User: The target is the (S)-ureidoglycine aminohydrolase cupin domain-containing protein from Pseudomonadota: MSILTIVDFSAPAKESSEYMPKAEAVLAGDPLQMVHTHFASPCGQLAAGTWEGTCGQWAVNFTESEYCEILEGVSVIRDADGVAKTVRAGDRFLIPAGFKGTWEVVEPCRKVFVSVEFKG

My starting nanobody is: EVQLVESGGGLVQPGGSLRLSCAASGFTFSDYVMSWVRQAPGKGLEWIGRIMPFGSTSYNPSLKSLVTISRDNSKNTLYLQMNSLRAEDTATYYCARYVRRDKILRYIWGQGTTVTVSS

Co-folded model of the target and the binder:
Amino acid sequence: MSILTIVDFSAPAKESSEYMPKAEAVLAGDPLQMVHTHFASPCGQLAAGTWEGTCGQWAVNFTESEYCEILEGVSVIRDADGVAKTVRAGDRFLIPAGFKGTWEVVEPCRKVFVSVEFKG
Amino acid sequence: EVQLVESGGGLVQPGGSLRLSCAASGFTFSDYVMSWVRQAPGKGLEWIGRIMPFGSTSYNPSLKSLVTISRDNSKNTLYLQMNSLRAEDTATYYCARYVRRDKILRYIWGQGTTVTVSS
């Protein structure tokens, strides 16, 4: 298999999508988001790329596990009890499937992500 | 006080190009999505596109081949590059601070700069 099959995130993304959390999930601001998908498996269980978001706070309910590496900006992730984790450039973490809480973008934020949802 | 000041408009011949600027002050420019809109004489507002803080853009599909939006966060400046201009591109061009969830009453607009495309 050729070196050219390696997906390079510095190349143009295969797809870019803009979205806003549903209105009932938005707690503050106007957290506009854009996802640049560099890889998606045919089965839909694996996706990878970059994400960016503007300042705001919204409720999250992760049905997928997601590796994150913050490239720029500052976000705060809170669990259902309000316990916070602040993340900023250079931080690497995984959000496991089943996590519920909030994501707050404090300074416009960009991240690399790899998302996995097993279907059984 | 939030201010947006557009410049760079003027008379241009068909087929020509023009770059508009928008100087922003009174807010943290690098935190906001910014937009360009235009209004041709006697017509309603037409959305041109928007640009995210890190430079990702979304465009009105009917204008996508004609325009490029960029920003320089270090200079608090938003740009609109227009190419292959035609008479129907004659309009007043406005930059705006994009606020999708806020009602129309919360967005901030500049005074506009007029572009006339004529032989």
């Amino acid at each position: 298999m050729s070196i050219l099959t390696i997906v390079d995130f510095s190349a143009p993304a295969k797809e870019s999508s803009e979205y806003m959390p549903k209105a009932e999930a938005v707690l503050a601001g106007d957290p506009l988001q854009m996802v640049h998908t560099h890889f998606a498996s045919p089965c839909g269980q694996l996706a990878a790329g970059t994400w960016e978001g503007t300042c705001g706070q919204w409720a999250v309910n992760f049905t997928e596990s997601e590796y994150c590496e913050i490239l720029e900006g500052v976000s705060v992730i809170r669990d259902a009890d309000g316990v916070a984790k602040t993340v900023r450039a250079g931080d690497r973490f995984l959000i496991p499937a089943g996590f519920k809480g909030t994501w707050e973008v404090v300074e416009p934020c960009r991240k690399v992500f790899v998302s996995v949802e097993f279907k059984g | 006080e939030v201010q947006l000041v557009e410049s760079g408009g003027g008379l241009v011949q068909p087929g020509g190009s023009l770059r508009l600027s928008c100087a922003a002050s009174g807010f943290t420019f690098s935190d906001y999505v910014m937009s360009w809109v235009r209004q041709a004489p006697g017509k309603g507002l037409e959305w041109i596109g928007r640009i995210m803080p890190f430079g990702s853009t979304s465009y009105n599909p009917s204008l996508k081949s004609l325009v490029t939006i960029s920003r320089d966060n270090s200079k608090n400046t938003l740009y609109l590059q227009m190419n292959s201009l035609r008479a129907e591109d004659t309009a007043t061009y406005y930059c705006a601070r994009y606020v999708r969830r806020d009602k129309i009453l919360r967005y901030i607009w500049g005074q506009g700069t007029t572009v006339t495309v004529s032989s």

Where do they meet?

Expert: The binder's CDR2 covers target strand residues E18, M34, H36, E52, E72, C109 and R110, along with loop residues L32, T54 and P108. CDR1 also touches target L32 and P108, while CDR3 reaches target D30. Numbering is sequential along each chain and follows no antibody scheme. Every structure, gain, loss and tie here is computed rather than measured.

User: Up, down or flat: how does the binder replacement S56->T affect binding?

Expert: Down, by prediction. In CDR2, S56 rests against target M34 and hydrogen bonds to target H36 and E52. With threonine, the binder cannot be placed reliably. The hydroxyl remains, so the added methyl may crowd a tight spot.

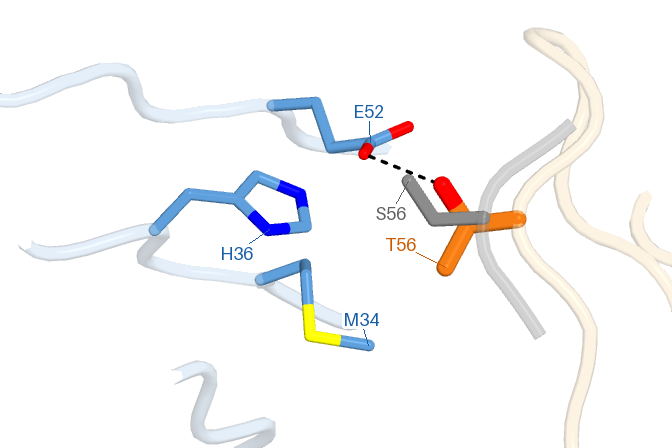
S56->T beside target M34, H36 and E52, with the old side chain gray, the new one orange and target residues blue. Dashes in these pictures mark polar contacts in a single prediction; only those that persist from model to model count as bonds in the text.

User: Could F54->I cost the binder some grip?

Expert: Yes, the predicted grip loosens. This CDR2 ring lies against target E52, E72, P108, C109 and R110, and the isoleucine design has no dependable pose. Hydrophobicity alone seems insufficient where a broad, flat ring fits.

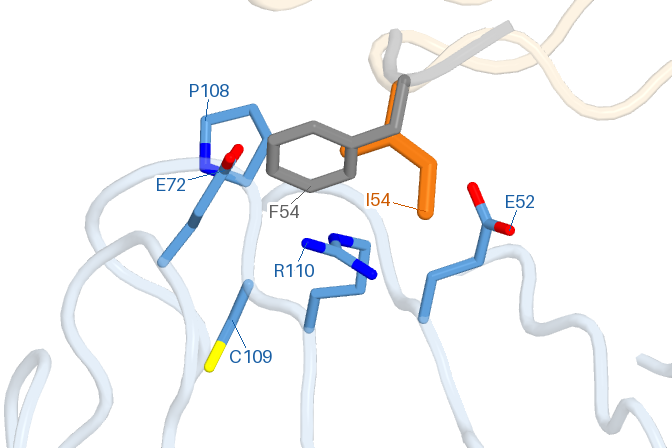
F54->I laid onto the earlier design's pose, with target E52, E72, P108, C109 and R110.

User: Is Y98->R beneficial, detrimental or neutral?

Expert: Beneficial, with a large predicted gain. The CDR3 tyrosine has no stable target contact, whereas arginine lies against target D30 and L32 and forms a salt bridge with that aspartate. Binder R100 gains a bridge to it too, suggesting that positive charge suits this loop. This design becomes the incumbent, the best so far and the base for further replacements.

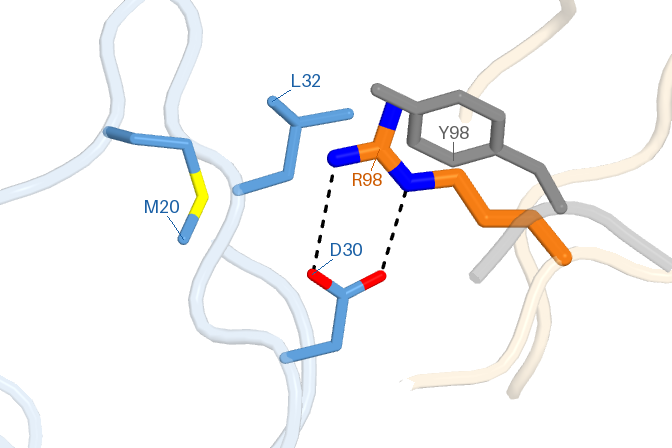
Y98->R with target M20, D30 and L32.

User: Can I order S56->H without worrying about losing binding?

Expert: No, predicted binding drops sharply. Histidine still touches target M34 but loses the hydrogen bonds to target H36 and E52. Binder D31 gains contact with target C55, while binder V33, R50 and M52 each lose some packing. The larger side chain may push the interface out of register.

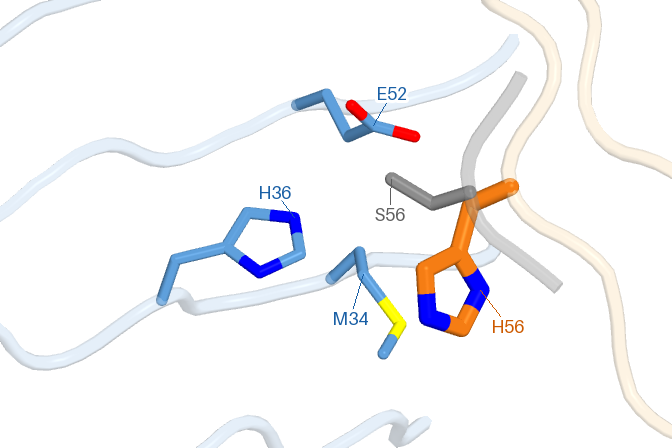
S56->H with target M34, H36 and E52.

User: Does R98->K send binding up, down or nowhere?

Expert: Down, in the prediction. Lysine keeps the salt bridge to target D30 but gives up arginine's packing against target D30 and L32. Binder R100 also stops packing against the aspartate. Arginine's flat guanidinium group apparently offers a fit that charge alone cannot.

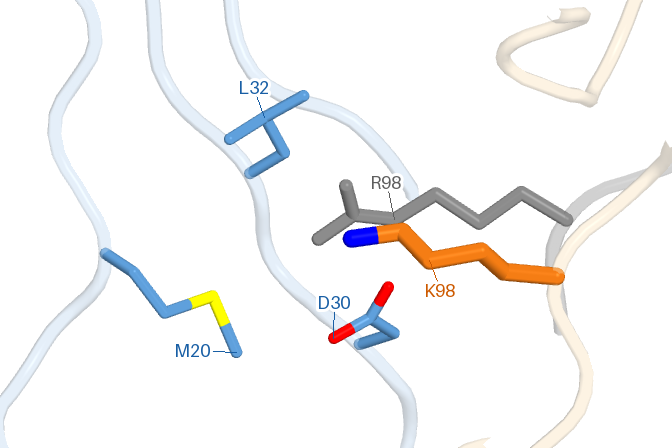
R98->K with target M20, D30 and L32.

User: Might S58->I loosen the grip?

Expert: No, the modelled grip stays about as before. This CDR2 position trades a hydrogen bond to target E18 for packing against target E18 and M34, seemingly an even exchange. The incumbent keeps serine.

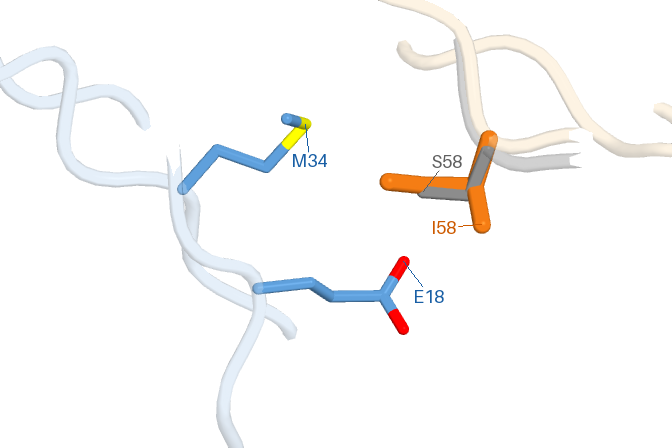
S58->I with target E18 and M34.

User: Choose one label for S58->N: beneficial, detrimental or neutral.

Expert: Neutral, as computed. Asparagine's amide preserves the hydrogen bond to target E18 and adds some packing there, without a clear advantage. Serine stays.

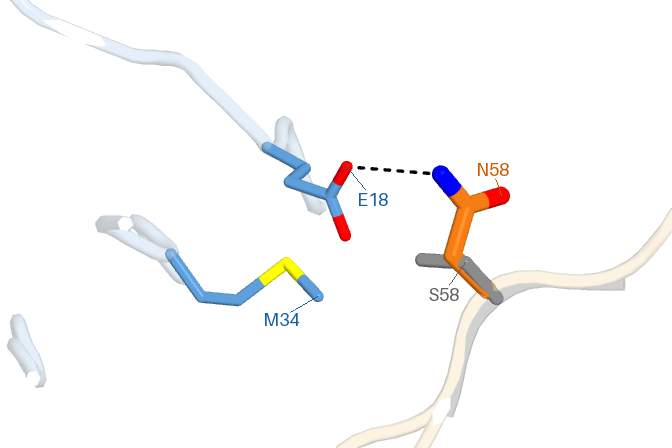
S58->N beside target E18 and M34.

User: Is T57->D safe to order?

Expert: No, binding is expected to drop. T57 in CDR2 only grazes target M34, and aspartate finds no lasting partner. Nearby, target E18 loses its packing with binder R50 and its hydrogen bond with binder S58. The added negative charge may unsettle these neighbours.

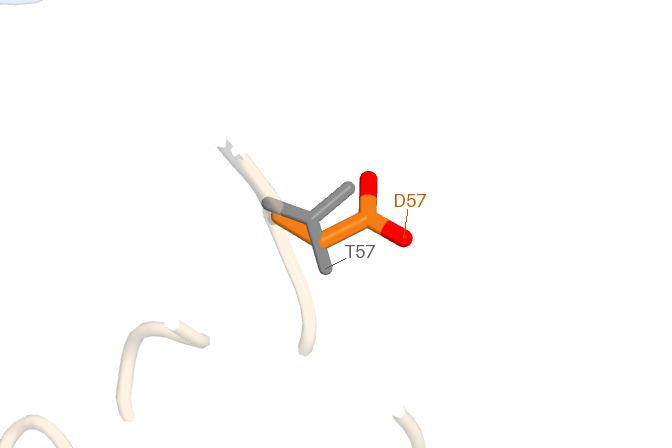
T57->D, with no target residue close enough to be drawn.

User: Up, down or flat for M52->Q?

Expert: Down, the prediction says. In the incumbent, this CDR2 methionine nestles against target L32, Q33 and T54. Glutamine retains only the leucine packing, though it adds a hydrogen bond to the backbone of target Q33. A polar amide seems a poor trade for nonpolar coverage here.

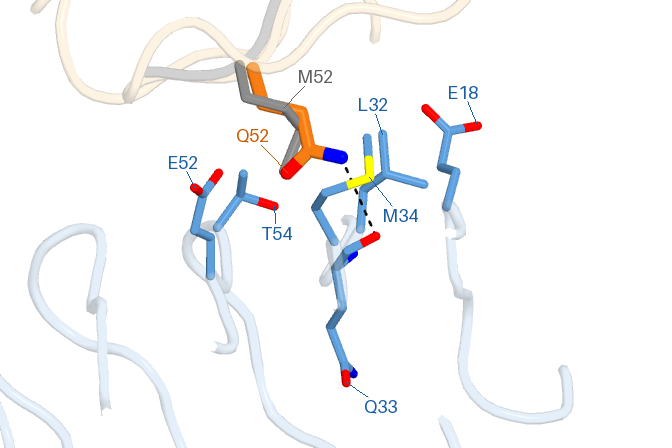
M52->Q among target E18, L32, Q33, M34, E52 and T54.

User: Could L105->Q weaken the hold on the target?

Expert: No, the predicted hold is much the same. The CDR3 leucine merely brushes target D30, and glutamine makes no persistent contact. Binder R100 loses its salt bridge to target D30 but gains packing against target V26, which may compensate. The incumbent stands.

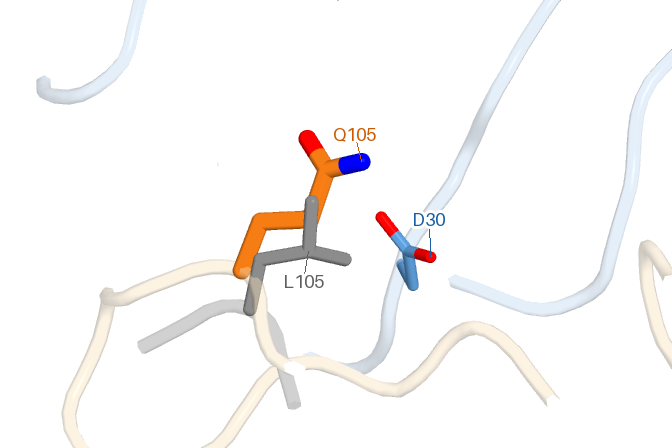
L105->Q with target D30.

User: Which label fits R106->Y: beneficial, detrimental or neutral?

Expert: Beneficial, by prediction. Neither side chain at this CDR3 position touches the target consistently, so the contacts do not explain the gain. The new incumbent carries Y98->R/R106->Y.

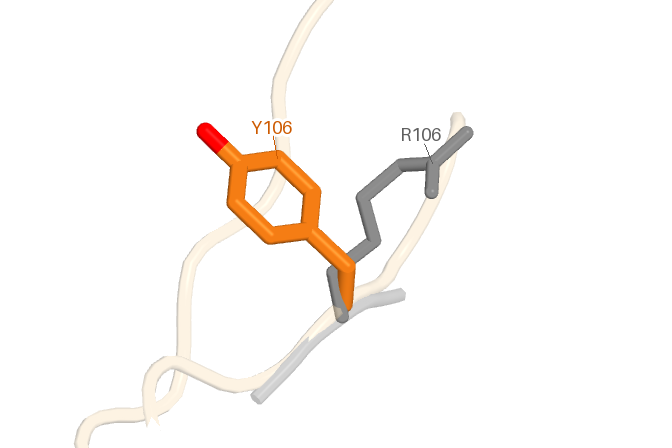
R106->Y, with no target residue near enough to be drawn.

User: Can I order F54->D and expect to keep binding?

Expert: No, computed binding falls steeply, and no trustworthy pose emerges. Aspartate removes the ring that spans the patch around target P108. It would also put negative charge near target E52 and E72, plausibly adding repulsion to the lost packing.

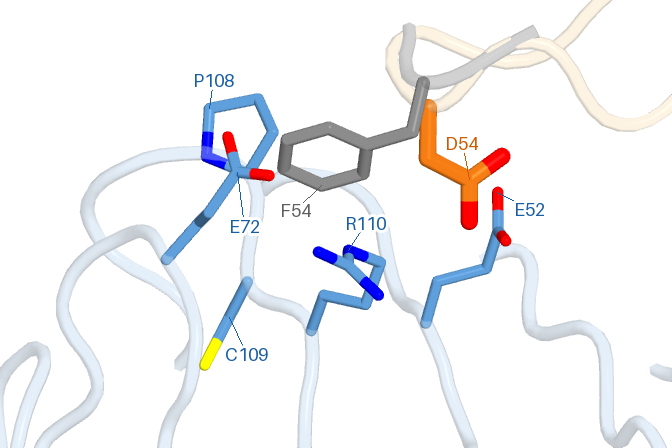
F54->D laid onto the earlier design's pose, with target E52, E72, P108, C109 and R110.

User: Which way does binding move with S58->E, if at all?

Expert: Down, as modelled. Serine's hydrogen bond to target E18 gives way to two negative charges close together, and binder M52 loses contact with target E52. Since isoleucine and asparagine are tolerated, charge is the likelier problem than the missing bond.

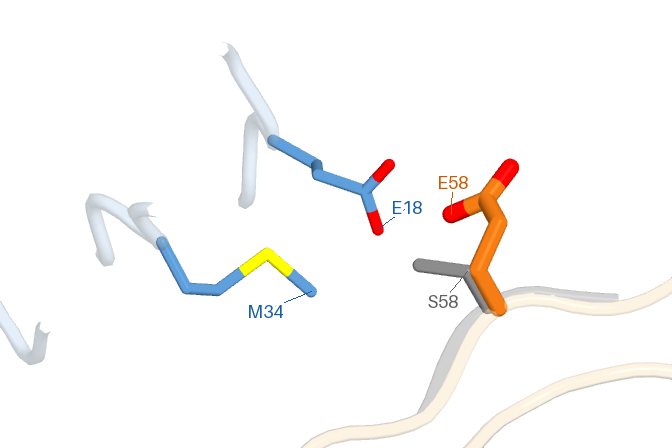
S58->E with target E18 and M34.

User: Could K103->F cost some grip?

Expert: Yes, the predicted grip weakens. The CDR3 lysine only skims target V26, and phenylalanine settles against nothing on the target. Such sparse contacts leave the loss unexplained.

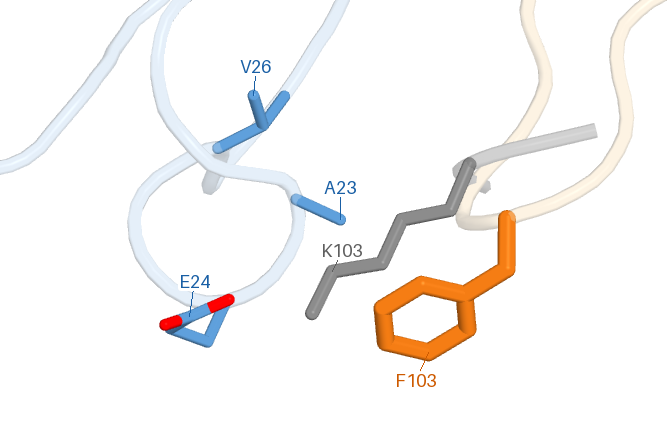
K103->F with target A23, E24 and V26.

User: Would you call M52->F beneficial, detrimental or neutral?

Expert: Beneficial, according to the prediction. Methionine here contacts target L32, Q33 and E52, and phenylalanine keeps these while reaching target E18 and M34. Binder F54 and S56 also gain backbone hydrogen bonds to target E52. The broader nonpolar side chain probably seats CDR2 better. The incumbent is now M52->F/Y98->R/R106->Y.

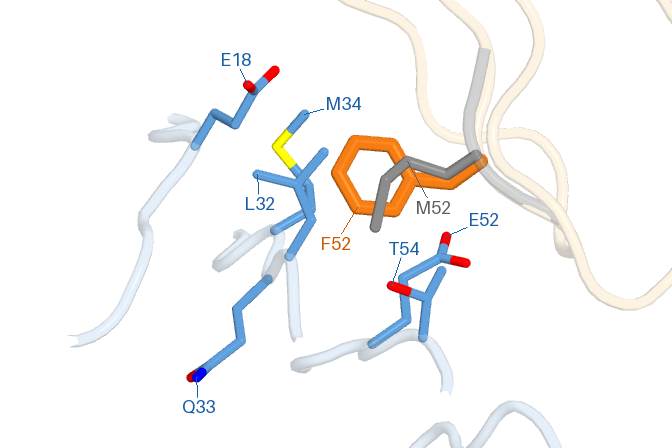
M52->F among target E18, L32, Q33, M34, E52 and T54.

User: Can I order F54->N without risking binding?

Expert: No, a large drop is predicted. The incumbent's F54 has both its ring packing and a backbone hydrogen bond to target E52, while the asparagine design has no reliable placement. Asparagine is uncharged, so losing the ring looks like the cause it shares with isoleucine and aspartate.

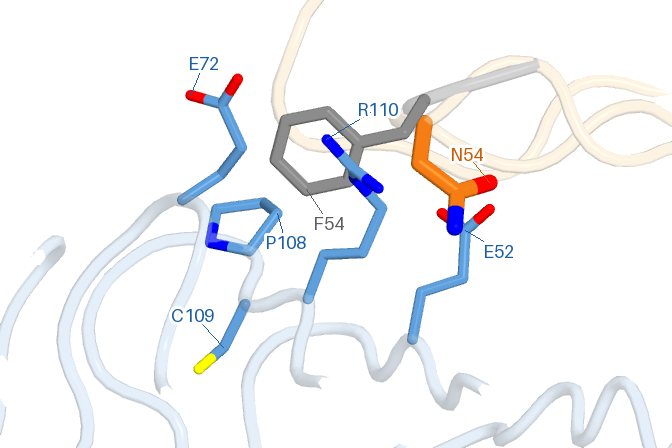
F54->N laid onto the earlier design's pose, with target E52, E72, P108, C109 and R110.

User: Up, down or flat with S30->Y?

Expert: Flat, as computed. Serine and tyrosine alike only graze target P108 from CDR1, so the extra bulk seems to find little use. The incumbent is unchanged.

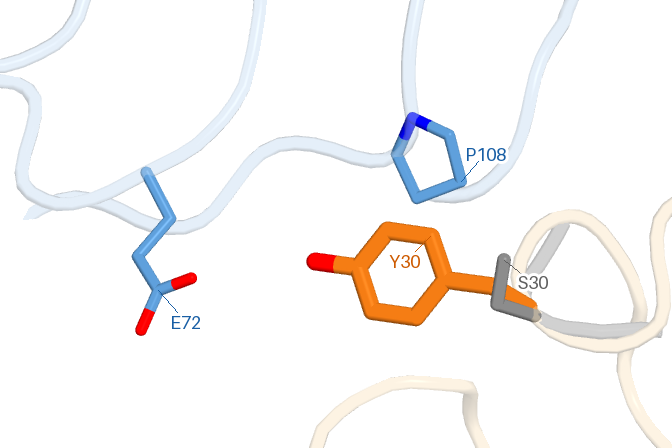
S30->Y with target E72 and P108.

User: Would D31->T loosen the binder's grip?

Expert: No, the expected grip holds steady. Either CDR1 side chain leans on target P108, a contact that apparently needs no charge. The incumbent keeps aspartate.

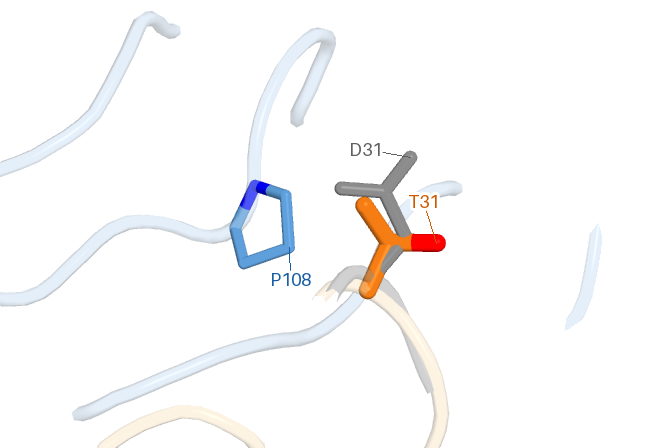
D31->T with target P108.

User: Pick a label for P53->L: beneficial, detrimental or neutral.

Expert: Detrimental, with a large predicted loss. Leucine touches target T54 and P108 as proline does. However, binder F54 and S56 lose their backbone hydrogen bonds to target E52, and binder D31 loses contact with target P108. Proline's rigid ring probably holds CDR2 in the shape its neighbours need.

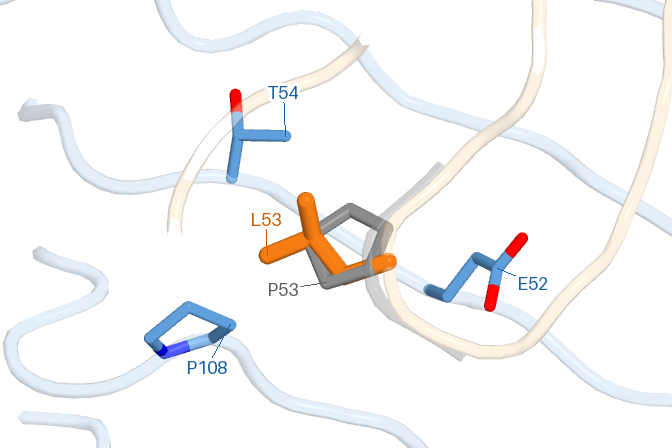
P53->L with target E52, T54 and P108.

User: Which design ranks highest overall?

Expert: M52->F/Y98->R/R106->Y, predicted to be far better than the start, with moderate confidence in its modelled interface. Its sequence is: EVQLVESGGGLVQPGGSLRLSCAASGFTFSDYVMSWVRQAPGKGLEWIGRIFPFGSTSYNPSLKSLVTISRDNSKNTLYLQMNSLRAEDTATYYCARRVRRDKILYYIWGQGTTVTVSS

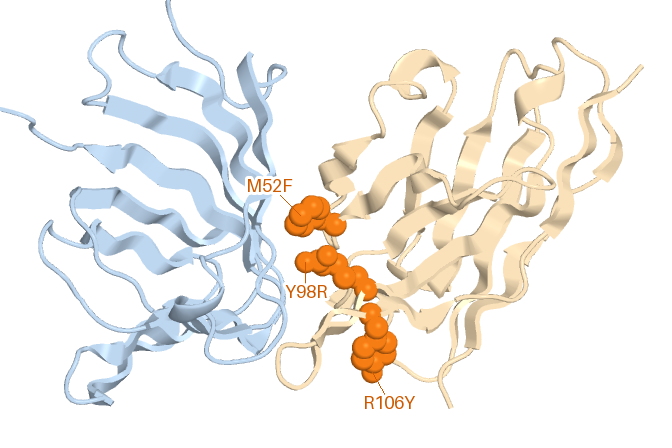
The whole final complex, with the target pale blue, the binder pale orange and side chains that differ from the start as orange spheres.

User: What does this target want from a binder?

Expert: The predictions favor a CDR2 with aromatic rings on either side of a proline. Binder F52 covers the surface around target L32 and M34, binder F54 covers the patch around target P108, and binder P53 likely shapes the loop. Binder position 56 does best with a small serine that hydrogen bonds to target H36 and E52.

In CDR3, they favor arginine at binder position 98, combining a salt bridge to target D30 with packing on target L32, and supported by binder R100. Tyrosine at binder position 106 helps for unclear reasons. Binder positions 30, 31, 58 and 105 tolerate some variation.

The changes to avoid in the binder, by these predictions, are losing the ring at 54 or the proline at 53, enlarging 56, placing a polar amide at 52, and putting lysine at 98 or phenylalanine at 103. Acidic side chains at 57 or 58 are also disfavored, probably because they disturb the contacts around target E18.